# Antibody Fv variants against a capsid protein

The starting antibody Fv covered a patch of the capsid protein built from several strands and their adjoining loops, where hydrophobic side chains lay among acidic and basic ones.

Target sequence: MIPYVLEGGVVAAAEVTIVKTPLIGPNLMFTSLSVLAMDDDNIIATFIEIGIINGTKLIPIDSTPGPFPANTSMTIYWPCMLGAGQGIYAKFSTPTDGDRLTVISHGILEKAVAYDFRASRMGP

Starting heavy and light variable domains: VH: QVQLVQSGAEVKKPGSSVKVSCKASGYTFTYYLMNWVRQAPGQGLEWMGWIDFARDKTYYNPKFKGRVTITADKSTSTAYMELSSLRSEDTAVYYCARVDIETDGWYWGQGTTVTVSS VL: DIVMTQSPDSLAVSLGERATINCRSSQSVQDSQGDNYLEWYQQKPGQPPKLLIYKASNRASGVPDRFSGSGSGTDFTLTISSLQAEDVAVYYCFHRFGNPRTFGGGTKVEIK

The two are predicted to dock like this:
């Protein structure tokens, strides 16, 4: 297992802009220790929502209203394990067009242990 | 339940101005932009601009060249669109619209018919 | 400004047949993460537009499975797999990738 930074960035272009990290790859697991979402403008989004990417679904975990000062962030501290096909997102309401939006999670990356919770297939 | 309720129909003479209201309910008014769109009879949709209540900023479609003014009253959760120097081609239905954060699409008001005739 | 060009301007399709509407943007409406800021709206006479598809390919809640969206970047398609009587409407593509936000010219769909 290694210390790891899971990070995504996008330039704001819409009334609601979602910045996403890469998804965790097969046979890997990421334990998130913290997540921060940041807008680089002087006047930032009216609120920020942080959550989990699960395949094509976005699962909200926490949100907080703005406005936030430039180069500040919404930060949450919770241990959360992400497996293959999962990631982290931050959704920004009304960011200024052209703002650099970032979501960052610091945590630990490790190999996922394969486990079959059902009866194993018994050969003939 | 998001609701956008617009003011009633208006008949105006060329050269005058019109101010359409859009009263919002069911959400925190200052969290979202309010957009304005119009549609002339038998024509397509035309985006006019937006207001950002949190930042007191507006953006106007350049096609309207300073004839449109979008304002708001935060205490009543009401947005206003004023179009000046009216012409007959400004006869249209005017809509307010707010983003649906789940889909990034819009909730629409019911529309306000503005008729410009001499 | 990003110009949205729809084709055809009008389309007559037999009940139960496939209808295909194209939308081309003058510039990419895709962000660096691959999201396409392209929507499809349905509008019937005397009503405000109704959202059908968001982010190019996602059906809005309550929209029948016969509606699907596809494409990316600058070229997008709305498909109605089996046209129903209630699908007679004008369909618009719309982008919100930057400002100004613009609509396509519309495509009127009728029963042949």
């Amino acid at each position: 297992m290694i210390p790891y930074v899971l990070e995504g960035g996008v330039v704001a272009a819409a009334e609601v802009t979602i910045v996403k990290t890469p998804l965790i790859g097969p046979n890997l697991m990421f334990t998130s220790l913290s997540v921060l979402a940041m807008d680089d403008d002087n006047i930032i989004a009216t609120f920020i929502e942080i959550g989990i990417i699960n395949g094509t679904k976005l699962i909200p975990i926490d949100s907080t209203p703005g406005p936030f000062p430039a180069n500040t962030s919404m930060t949450i501290y919770w241990p959360c394990m992400l497996g293959a096909g999962q990631g982290i997102y931050a959704k920004f309401s009304t960011p200024t067009d052209g703002d650099r939006l970032t979501v960052i999670s610091h945590g630990i990356l490790e190999k996922a242990v394969a486990y079959d919770f059902r009866a194993s297939r018994m050969g003939p | 339940q998001v609701q956008l309720v617009q003011s009633g129909a208006e008949v105006k003479k060329p050269g005058s101005s019109v101010k359409v209201s859009c009263k919002a309910s069911g959400y925190t008014f200052t969290y979202y932009l309010m957009n304005w769109v119009r549609q002339a009879p038998g024509q397509g949709l035309e985006w006019m601009g937006w207001i950002d209540f949190a930042r007191d900023k507006t953006y106007y479609n350049p096609k309207f060249k300073g004839r449109v003014t979008i304002t708001a009253d935060k205490s009543t959760s009401t947005a206003y669109m004023e179009l000046s120097s009216l012409r007959s081609e400004d006869t249209a239905v005017y809509y307010c619209a707010r983003v649906d954060i789940e889909t990034d699409g819009w909730y629409w008001g019911q529309g306000t018919t503005v008729t410009v005739s001499s | 400004d990003i110009v949205m060009t729809q084709s055809p301007d009008s389309l007559a399709v037999s009940l139960g047949e496939r209808a295909t509407i194209n939308c081309r943007s003058s510039q990419s409406v895709q962000d660096s993460q691959g999201d396409n800021y392209l929507e499809w709206y349905q509008q019937k006479p005397g009503q405000p537009p109704k959202l059908l598809i968001y982010k190019a390919s996602n059906r809005a809640s309550g929209v029948p499975d016969r509606f699907s969206g596809s494409g990316s970047g600058t070229d997008f398609t709305l498909t109605i797999s089996s046209l129903q009587a209630e699908d007679v409407a004008v369909y618009y593509c719309f982008h919100r990738f930057g400002n100004p936000r613009t609509f396509g010219g519309g495509t009127k769909v009728e029963i042949k």

Residues are numbered sequentially along each chain, not by an antibody scheme. Binder residues are marked heavy or light, and all others belong to the target. Every structure and every judgement of stronger, weaker or unchanged binding was computed rather than measured.

## 1. Heavy position 101

Heavy I101R appeared inconsequential for predicted binding. In CDR-H3, heavy Ile101 had packed against Val16, Phe47 and Lys91, with its backbone hydrogen-bonded to Lys91. Arginine kept only Phe47 but formed a salt bridge with Glu49, while heavy Asp104 paired with Lys91. The new charge pairs may have offset the lost packing, and the starting design remained the current lead.

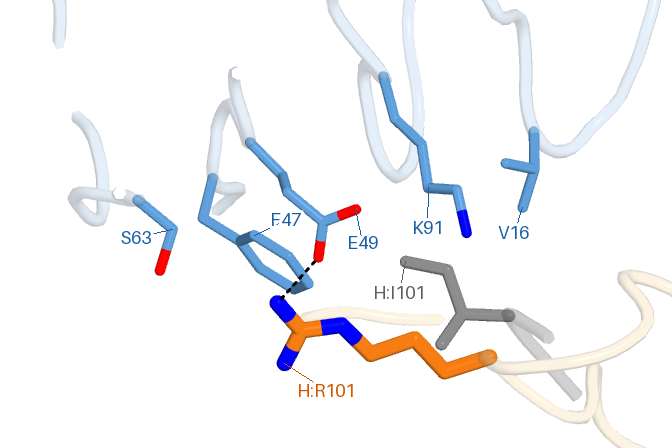
Heavy I101R near Val16, Phe47, Glu49 and Lys91, with the old side chain gray, the new one orange and target residues blue. In every panel, a dashed line is a polar contact in that particular model; the description keeps to bonds found in a majority of the models.

## 2. CDR-H1, CDR-L1 and CDR-L3

Predicted binding after heavy Y32E/N35P with light D31E/R101K deteriorated sharply. Heavy Tyr32 had rested on Phe47, heavy Asn35 had hydrogen-bonded to Glu15, light Asp31 had packed against Val10, and light Arg101 had grazed Ala14 and Glu15. The variant could not be placed reliably on the target, so its contacts were unknown. Proline may have distorted the strand at heavy position 35, but no change was isolated.

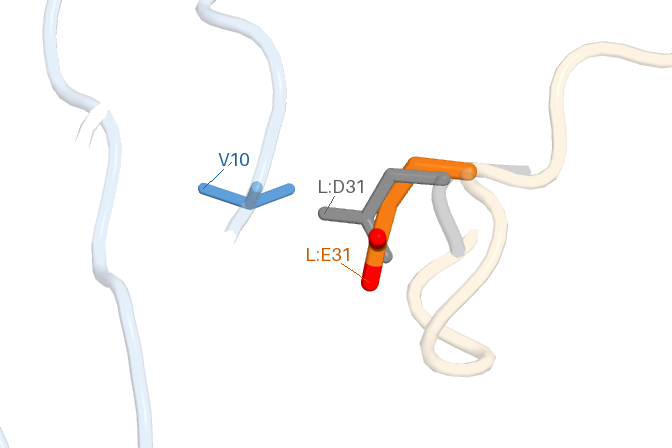
Light D31E beside Val10, with the variant superimposed on the earlier design's pose.

## 3. Heavy position 101

Heavy I101W was flagged as probably tighter than the current lead in the models. Tryptophan retained the isoleucine's contacts, extended the packing to Glu49, Phe92 and Ser93, and hydrogen-bonded to Glu49, although heavy Tyr32 came off Phe47. The broad indole ring and its NH donor seemed to suit this partly hydrophobic, partly charged surface, reaching Glu49 without the packing that arginine had sacrificed. This variant became the current lead.

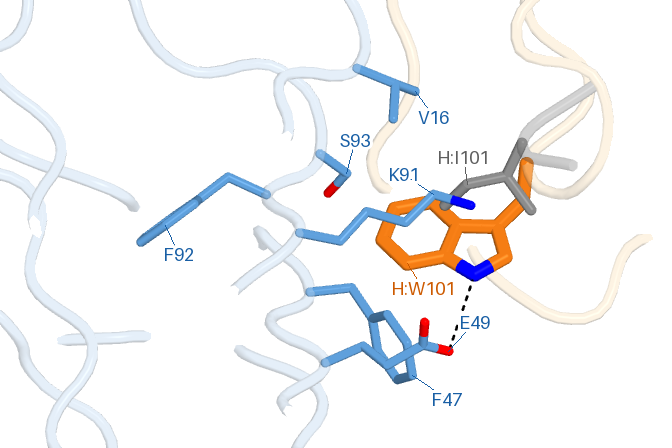
Heavy I101W among Val16, Phe47, Glu49, Lys91, Phe92 and Ser93.

## 4. CDR-L1 and CDR-L3

The predicted outcome for light D31E/S32K/G98S/N99S, compared with the current lead, was a loss. Light Glu31 still packed on Val10, and light position 32 stayed peripheral. In CDR-L3, the serines gave up the backbone hydrogen bond from light Gly98 to Ala13 and the bond from light Asn99 to Asp97. Light Arg101 also lost the salt bridge it made with Glu15 in the current lead. These losses may have added up.

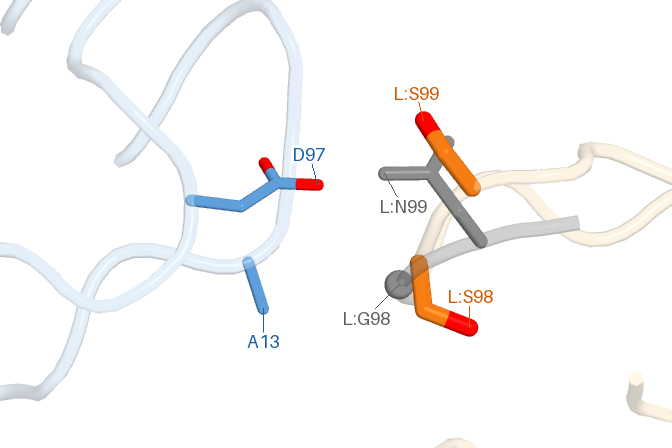
Light G98S/N99S near Ala13 and Asp97.

## 5. Light position 33

Light Q33N appeared detrimental to predicted binding. In CDR-L1, the glutamine had packed on Val10 and Val19 and hydrogen-bonded to the backbone of Ile18 and Lys20. Asparagine held only Val10 and Ile18, and heavy Asp104 slipped off Val16. One carbon shorter, the amide probably could not span the same stretch of strand.

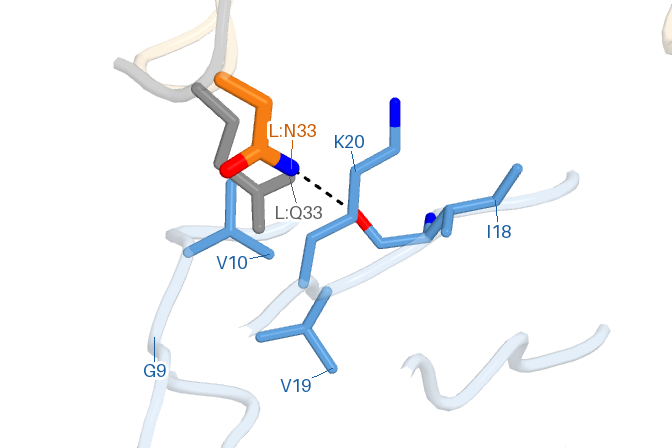
Light Q33N beside Val10, Ile18, Val19 and Lys20.

## 6. Light position 98

Modelled binding after light G98H remained comparable, and glycine was kept. Histidine only brushed Ala13, losing the backbone hydrogen bond, and light Asn99 let go of Asp97. Those bonds therefore seemed dispensable and were unlikely to explain variant 4 by themselves.

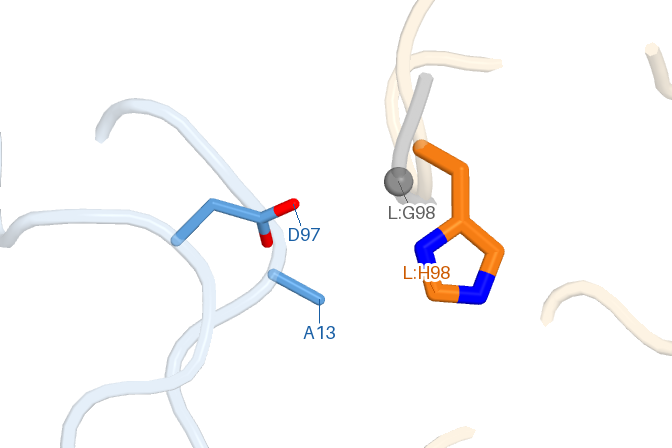
Light G98H near Ala13 and Asp97.

## 7. Heavy position 99

The models flagged heavy V99H as probably looser than the current lead. This CDR-H3 valine had packed against Glu15 and Val16, whereas histidine met only Val16. A larger, polar ring probably fitted here less well than a compact aliphatic side chain.

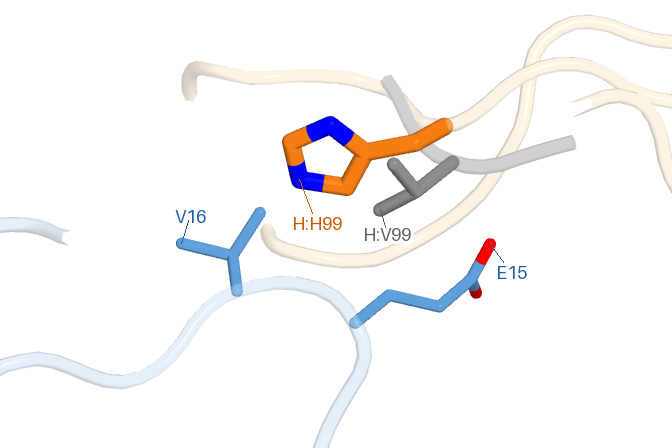
Heavy V99H beside Glu15 and Val16.

## 8. CDR-H1, CDR-H3 and CDR-L1

For heavy Y31F/W101Q with light Q33L/D35S, the computed outcome against the current lead was a large loss. No trustworthy pose emerged. The changes removed the hydroxyl of heavy Tyr31, which had lain on Phe47 and Pro65, along with the indole of heavy Trp101, the amide of light Gln33 and the charge pairing light Asp35 with Lys20. Weakening several anchors together was a plausible cause.

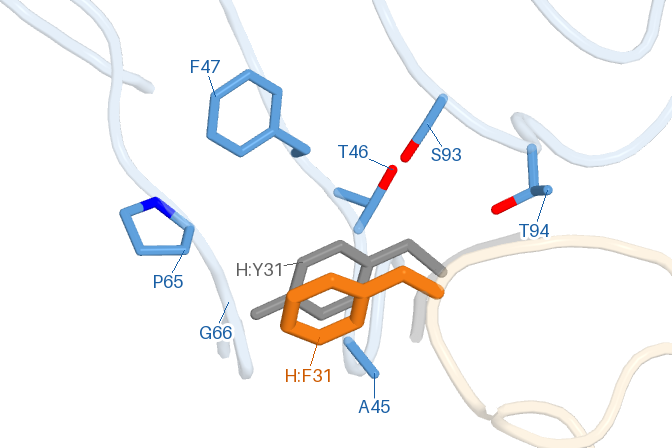
Heavy Y31F near Thr46, Phe47, Pro65 and Ser93, with the variant overlaid on the earlier design's pose.

## 9. CDR-H1, CDR-H3 and CDR-L3

Heavy Y32L/E102D/D104E with light F97M appeared beneficial to predicted binding. The longer heavy Glu104 reached Ile18 as well as Val16. Heavy positions 32 and 102 remained marginal, and light Met97 packed on Ala13 as phenylalanine had.

Elsewhere, heavy Arg55 gained a hydrogen bond to Thr46. However, heavy Asn35 and heavy Trp106 lost theirs to Glu15, light Asn99 released Asp97, and light Lys55 came close to the like-charged Lys20. The added packing may have helped, but no single change could be credited. All were carried forward as the current lead.

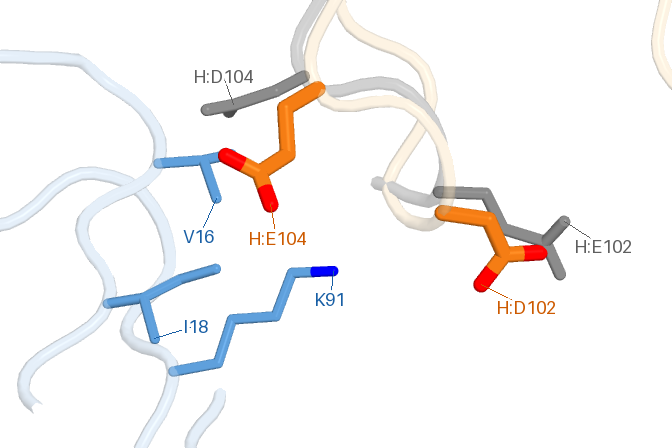
Heavy E102D/D104E near Val16, Ile18 and Lys91.

## 10. Light position 33

Predicted binding after light Q33R deteriorated greatly. Arginine kept Val10 but lost Val19 and the backbone hydrogen bonds to Ile18 and Lys20. The light Asp35 salt bridge to Lys20 and the heavy Arg55 bond to Thr46 also disappeared. A long cation was probably ill suited beside Lys20, and with asparagine's result this suggested a need for both glutamine's length and its neutral amide.

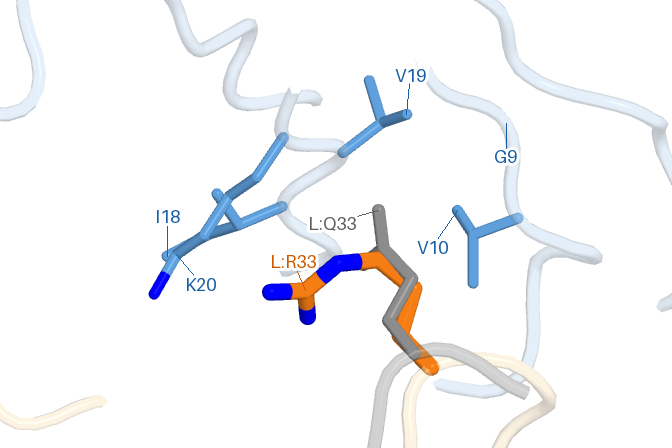
Light Q33R beside Val10, Ile18, Val19 and Lys20.

## 11. Light position 101

Light R101I was flagged as probably indistinguishable from the current lead in predicted binding. Isoleucine made no stable target contact, giving up the CDR-L3 salt bridge to Glu15. Heavy Leu32 now packed on Glu15 and the heavy Leu33 backbone hydrogen-bonded to it, perhaps compensating. Arginine was retained.

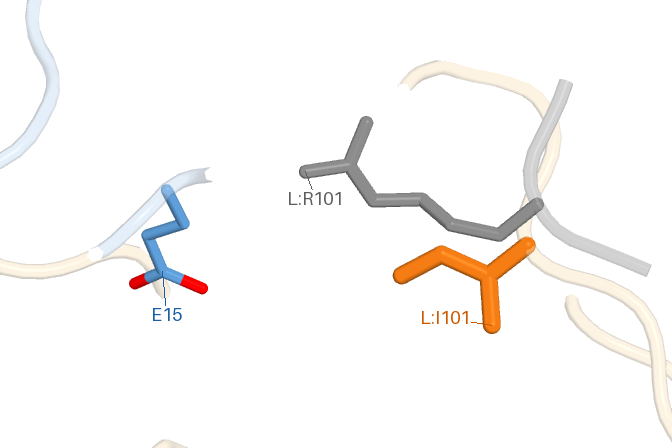
Light R101I near Glu15.

## 12. CDR-H1, CDR-H2 and CDR-L3

Relative to the current lead, heavy L32Y/L33R/R55M with light G98R came out as a predicted loss. Heavy Met55 packed on Ile43 and Ile44 but could not replace the arginine's hydrogen bonds to Ile44, Thr46 and Thr94. Heavy Arg33 kept Thr94 and traded Glu15 packing for a bond to the Pro95 backbone. Heavy Tyr32 stayed marginal, and light Arg98 lost the Ala13 bond. Heavy Asn35 and heavy Trp106 regained Glu15, but that apparently did not make up for the losses.

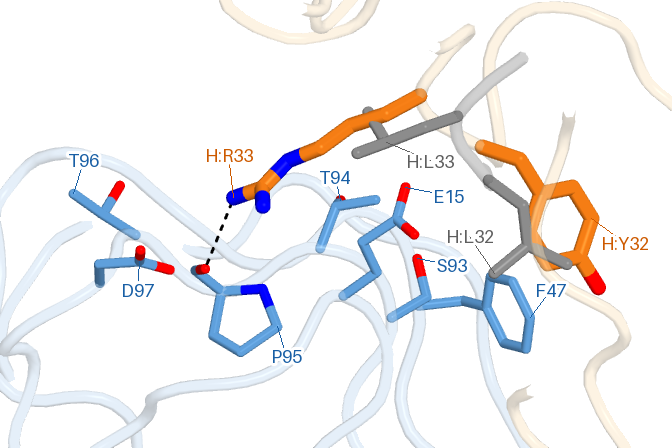
Heavy L32Y/L33R near Glu15, Ser93, Thr94 and Pro95.

## 13. Heavy position 104

Heavy E104Y appeared detrimental in the binding prediction. Tyrosine kept Val16 and Ile18 and added packing on Lys91, so the contacts did not explain the result. An acid may simply have been preferable near that lysine.

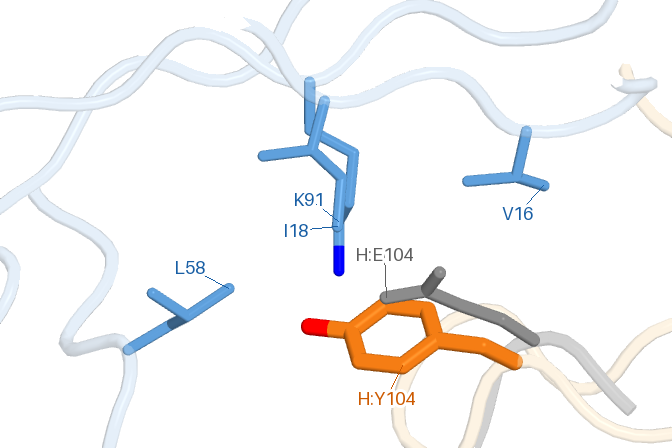
Heavy E104Y near Val16, Ile18 and Lys91.

## 14. CDR-H1, CDR-L1 and CDR-L3

Computed binding after heavy L33P with light S32N/Y37W/R101D deteriorated. Heavy Pro33 preserved the packing on Glu15 and Thr94, and light Asn32 engaged Val10 and the Gly9 backbone. Light Trp37 reached Ile18 where tyrosine had met Ala14, while light Asp101 lost the Glu15 salt bridge. Heavy Phe29 left Phe47, and heavy Tyr31 lost Ala45 and Ser93. A shifted CDR-H1 or an acid near Glu15 could have been responsible.

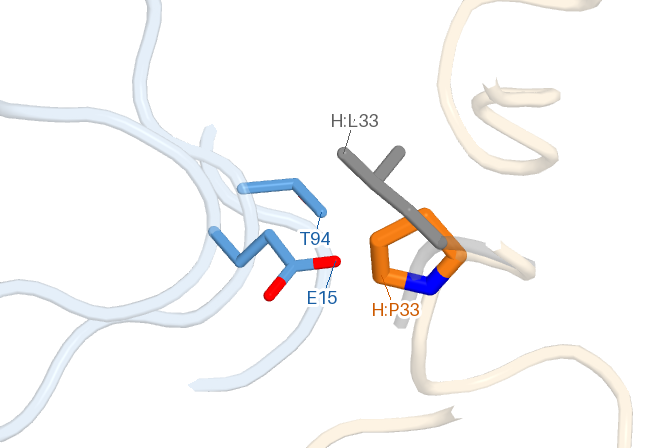
Heavy L33P beside Glu15 and Thr94.

## 15. Heavy position 102

Heavy D102E was flagged as probably no different from the current lead in the models and was not adopted. Both acids only skimmed Lys91. This reversion suggested that heavy E102D had contributed little to variant 9.

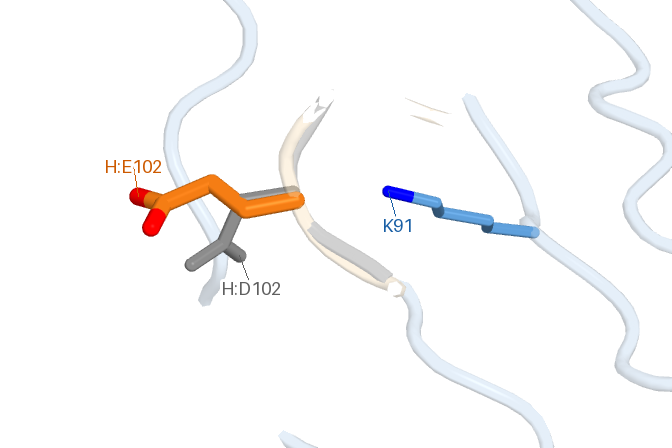
Heavy D102E near Lys91.

## 16. CDR-H1, CDR-H2 and CDR-L1

Set against the current lead, heavy F29W/A54V/R55L with light Q33N gave a predicted loss. The bulkier heavy Trp29 and heavy Val54 no longer held Phe47 and Ala45, respectively. Heavy Leu55 packed on Ala45 and Thr46 without the arginine's hydrogen bonds, and heavy Tyr31 lost Ala45, Pro65 and Ser93, though heavy Trp50 and heavy Asp52 picked up Thr94. Light Asn33 again missed the Lys20 backbone bond. That change had already fared poorly alone, so the heavy changes' share was uncertain.

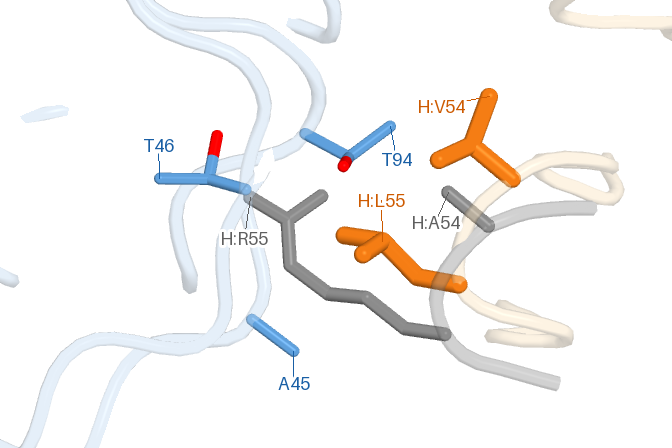
Heavy A54V/R55L near Ala45, Thr46 and Thr94, with the old binder superimposed on the new pose.

## 17. Heavy position 102

Heavy D102N appeared inconsequential for modelled binding, leaving the current lead in place. Asparagine grazed Lys91 just as aspartate had, so charge seemed unimportant at this peripheral position.

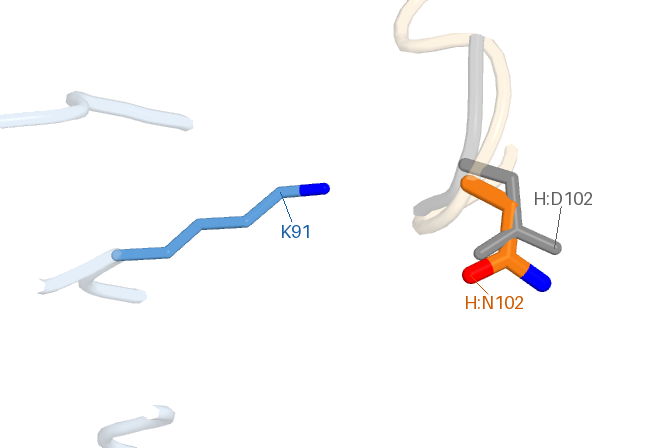
Heavy D102N near Lys91.

## The resulting design

The best design was variant 9, carrying heavy Y32L/I101W/E102D/D104E and light F97M. It was predicted to bind better than the starting Fv, with moderate confidence in the modelled interface.

Final sequences: VH: QVQLVQSGAEVKKPGSSVKVSCKASGYTFTYLLMNWVRQAPGQGLEWMGWIDFARDKTYYNPKFKGRVTITADKSTSTAYMELSSLRSEDTAVYYCARVDWDTEGWYWGQGTTVTVSS VL: DIVMTQSPDSLAVSLGERATINCRSSQSVQDSQGDNYLEWYQQKPGQPPKLLIYKASNRASGVPDRFSGSGSGTDFTLTISSLQAEDVAVYYCFHRMGNPRTFGGGTKVEIK

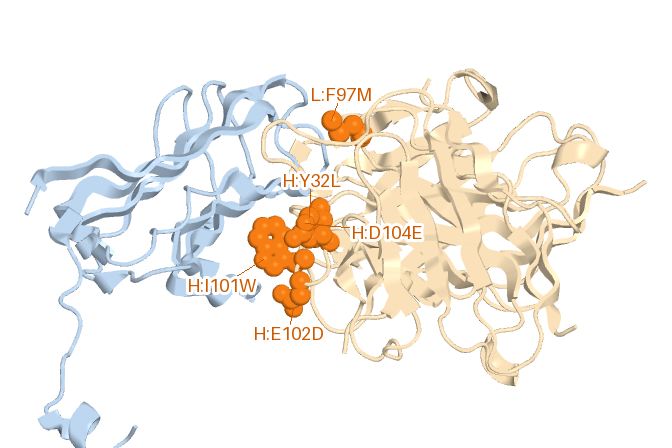
The final complex, with the target pale blue, the binder pale orange and side chains that differ from the start shown as orange spheres.

## What the predictions favored

The clearest preferences were for tryptophan at heavy 101, covering Val16, Phe47 and Lys91 while bonding to Glu49, and glutamine at light 33, reaching the Ile18 and Lys20 backbone. The models also favored compact valine at heavy 99 and an acid over tyrosine at heavy 104.

Heavy Tyr31 on Phe47 and Pro65, heavy Leu33 on Glu15 and Thr94, heavy Arg55 bonding to Ile44, Thr46 and Thr94, and light Asp35 opposite Lys20 looked worth keeping, though none was changed alone. Heavy 102, light 98 and light 101 tolerated the single changes tried.

The predictions argued against a shorter or positively charged side chain at light 33, histidine at heavy 99 and replacing several anchors at once. Less certainly, they disfavored trading the hydrogen bonds of heavy Arg55 for hydrophobic packing.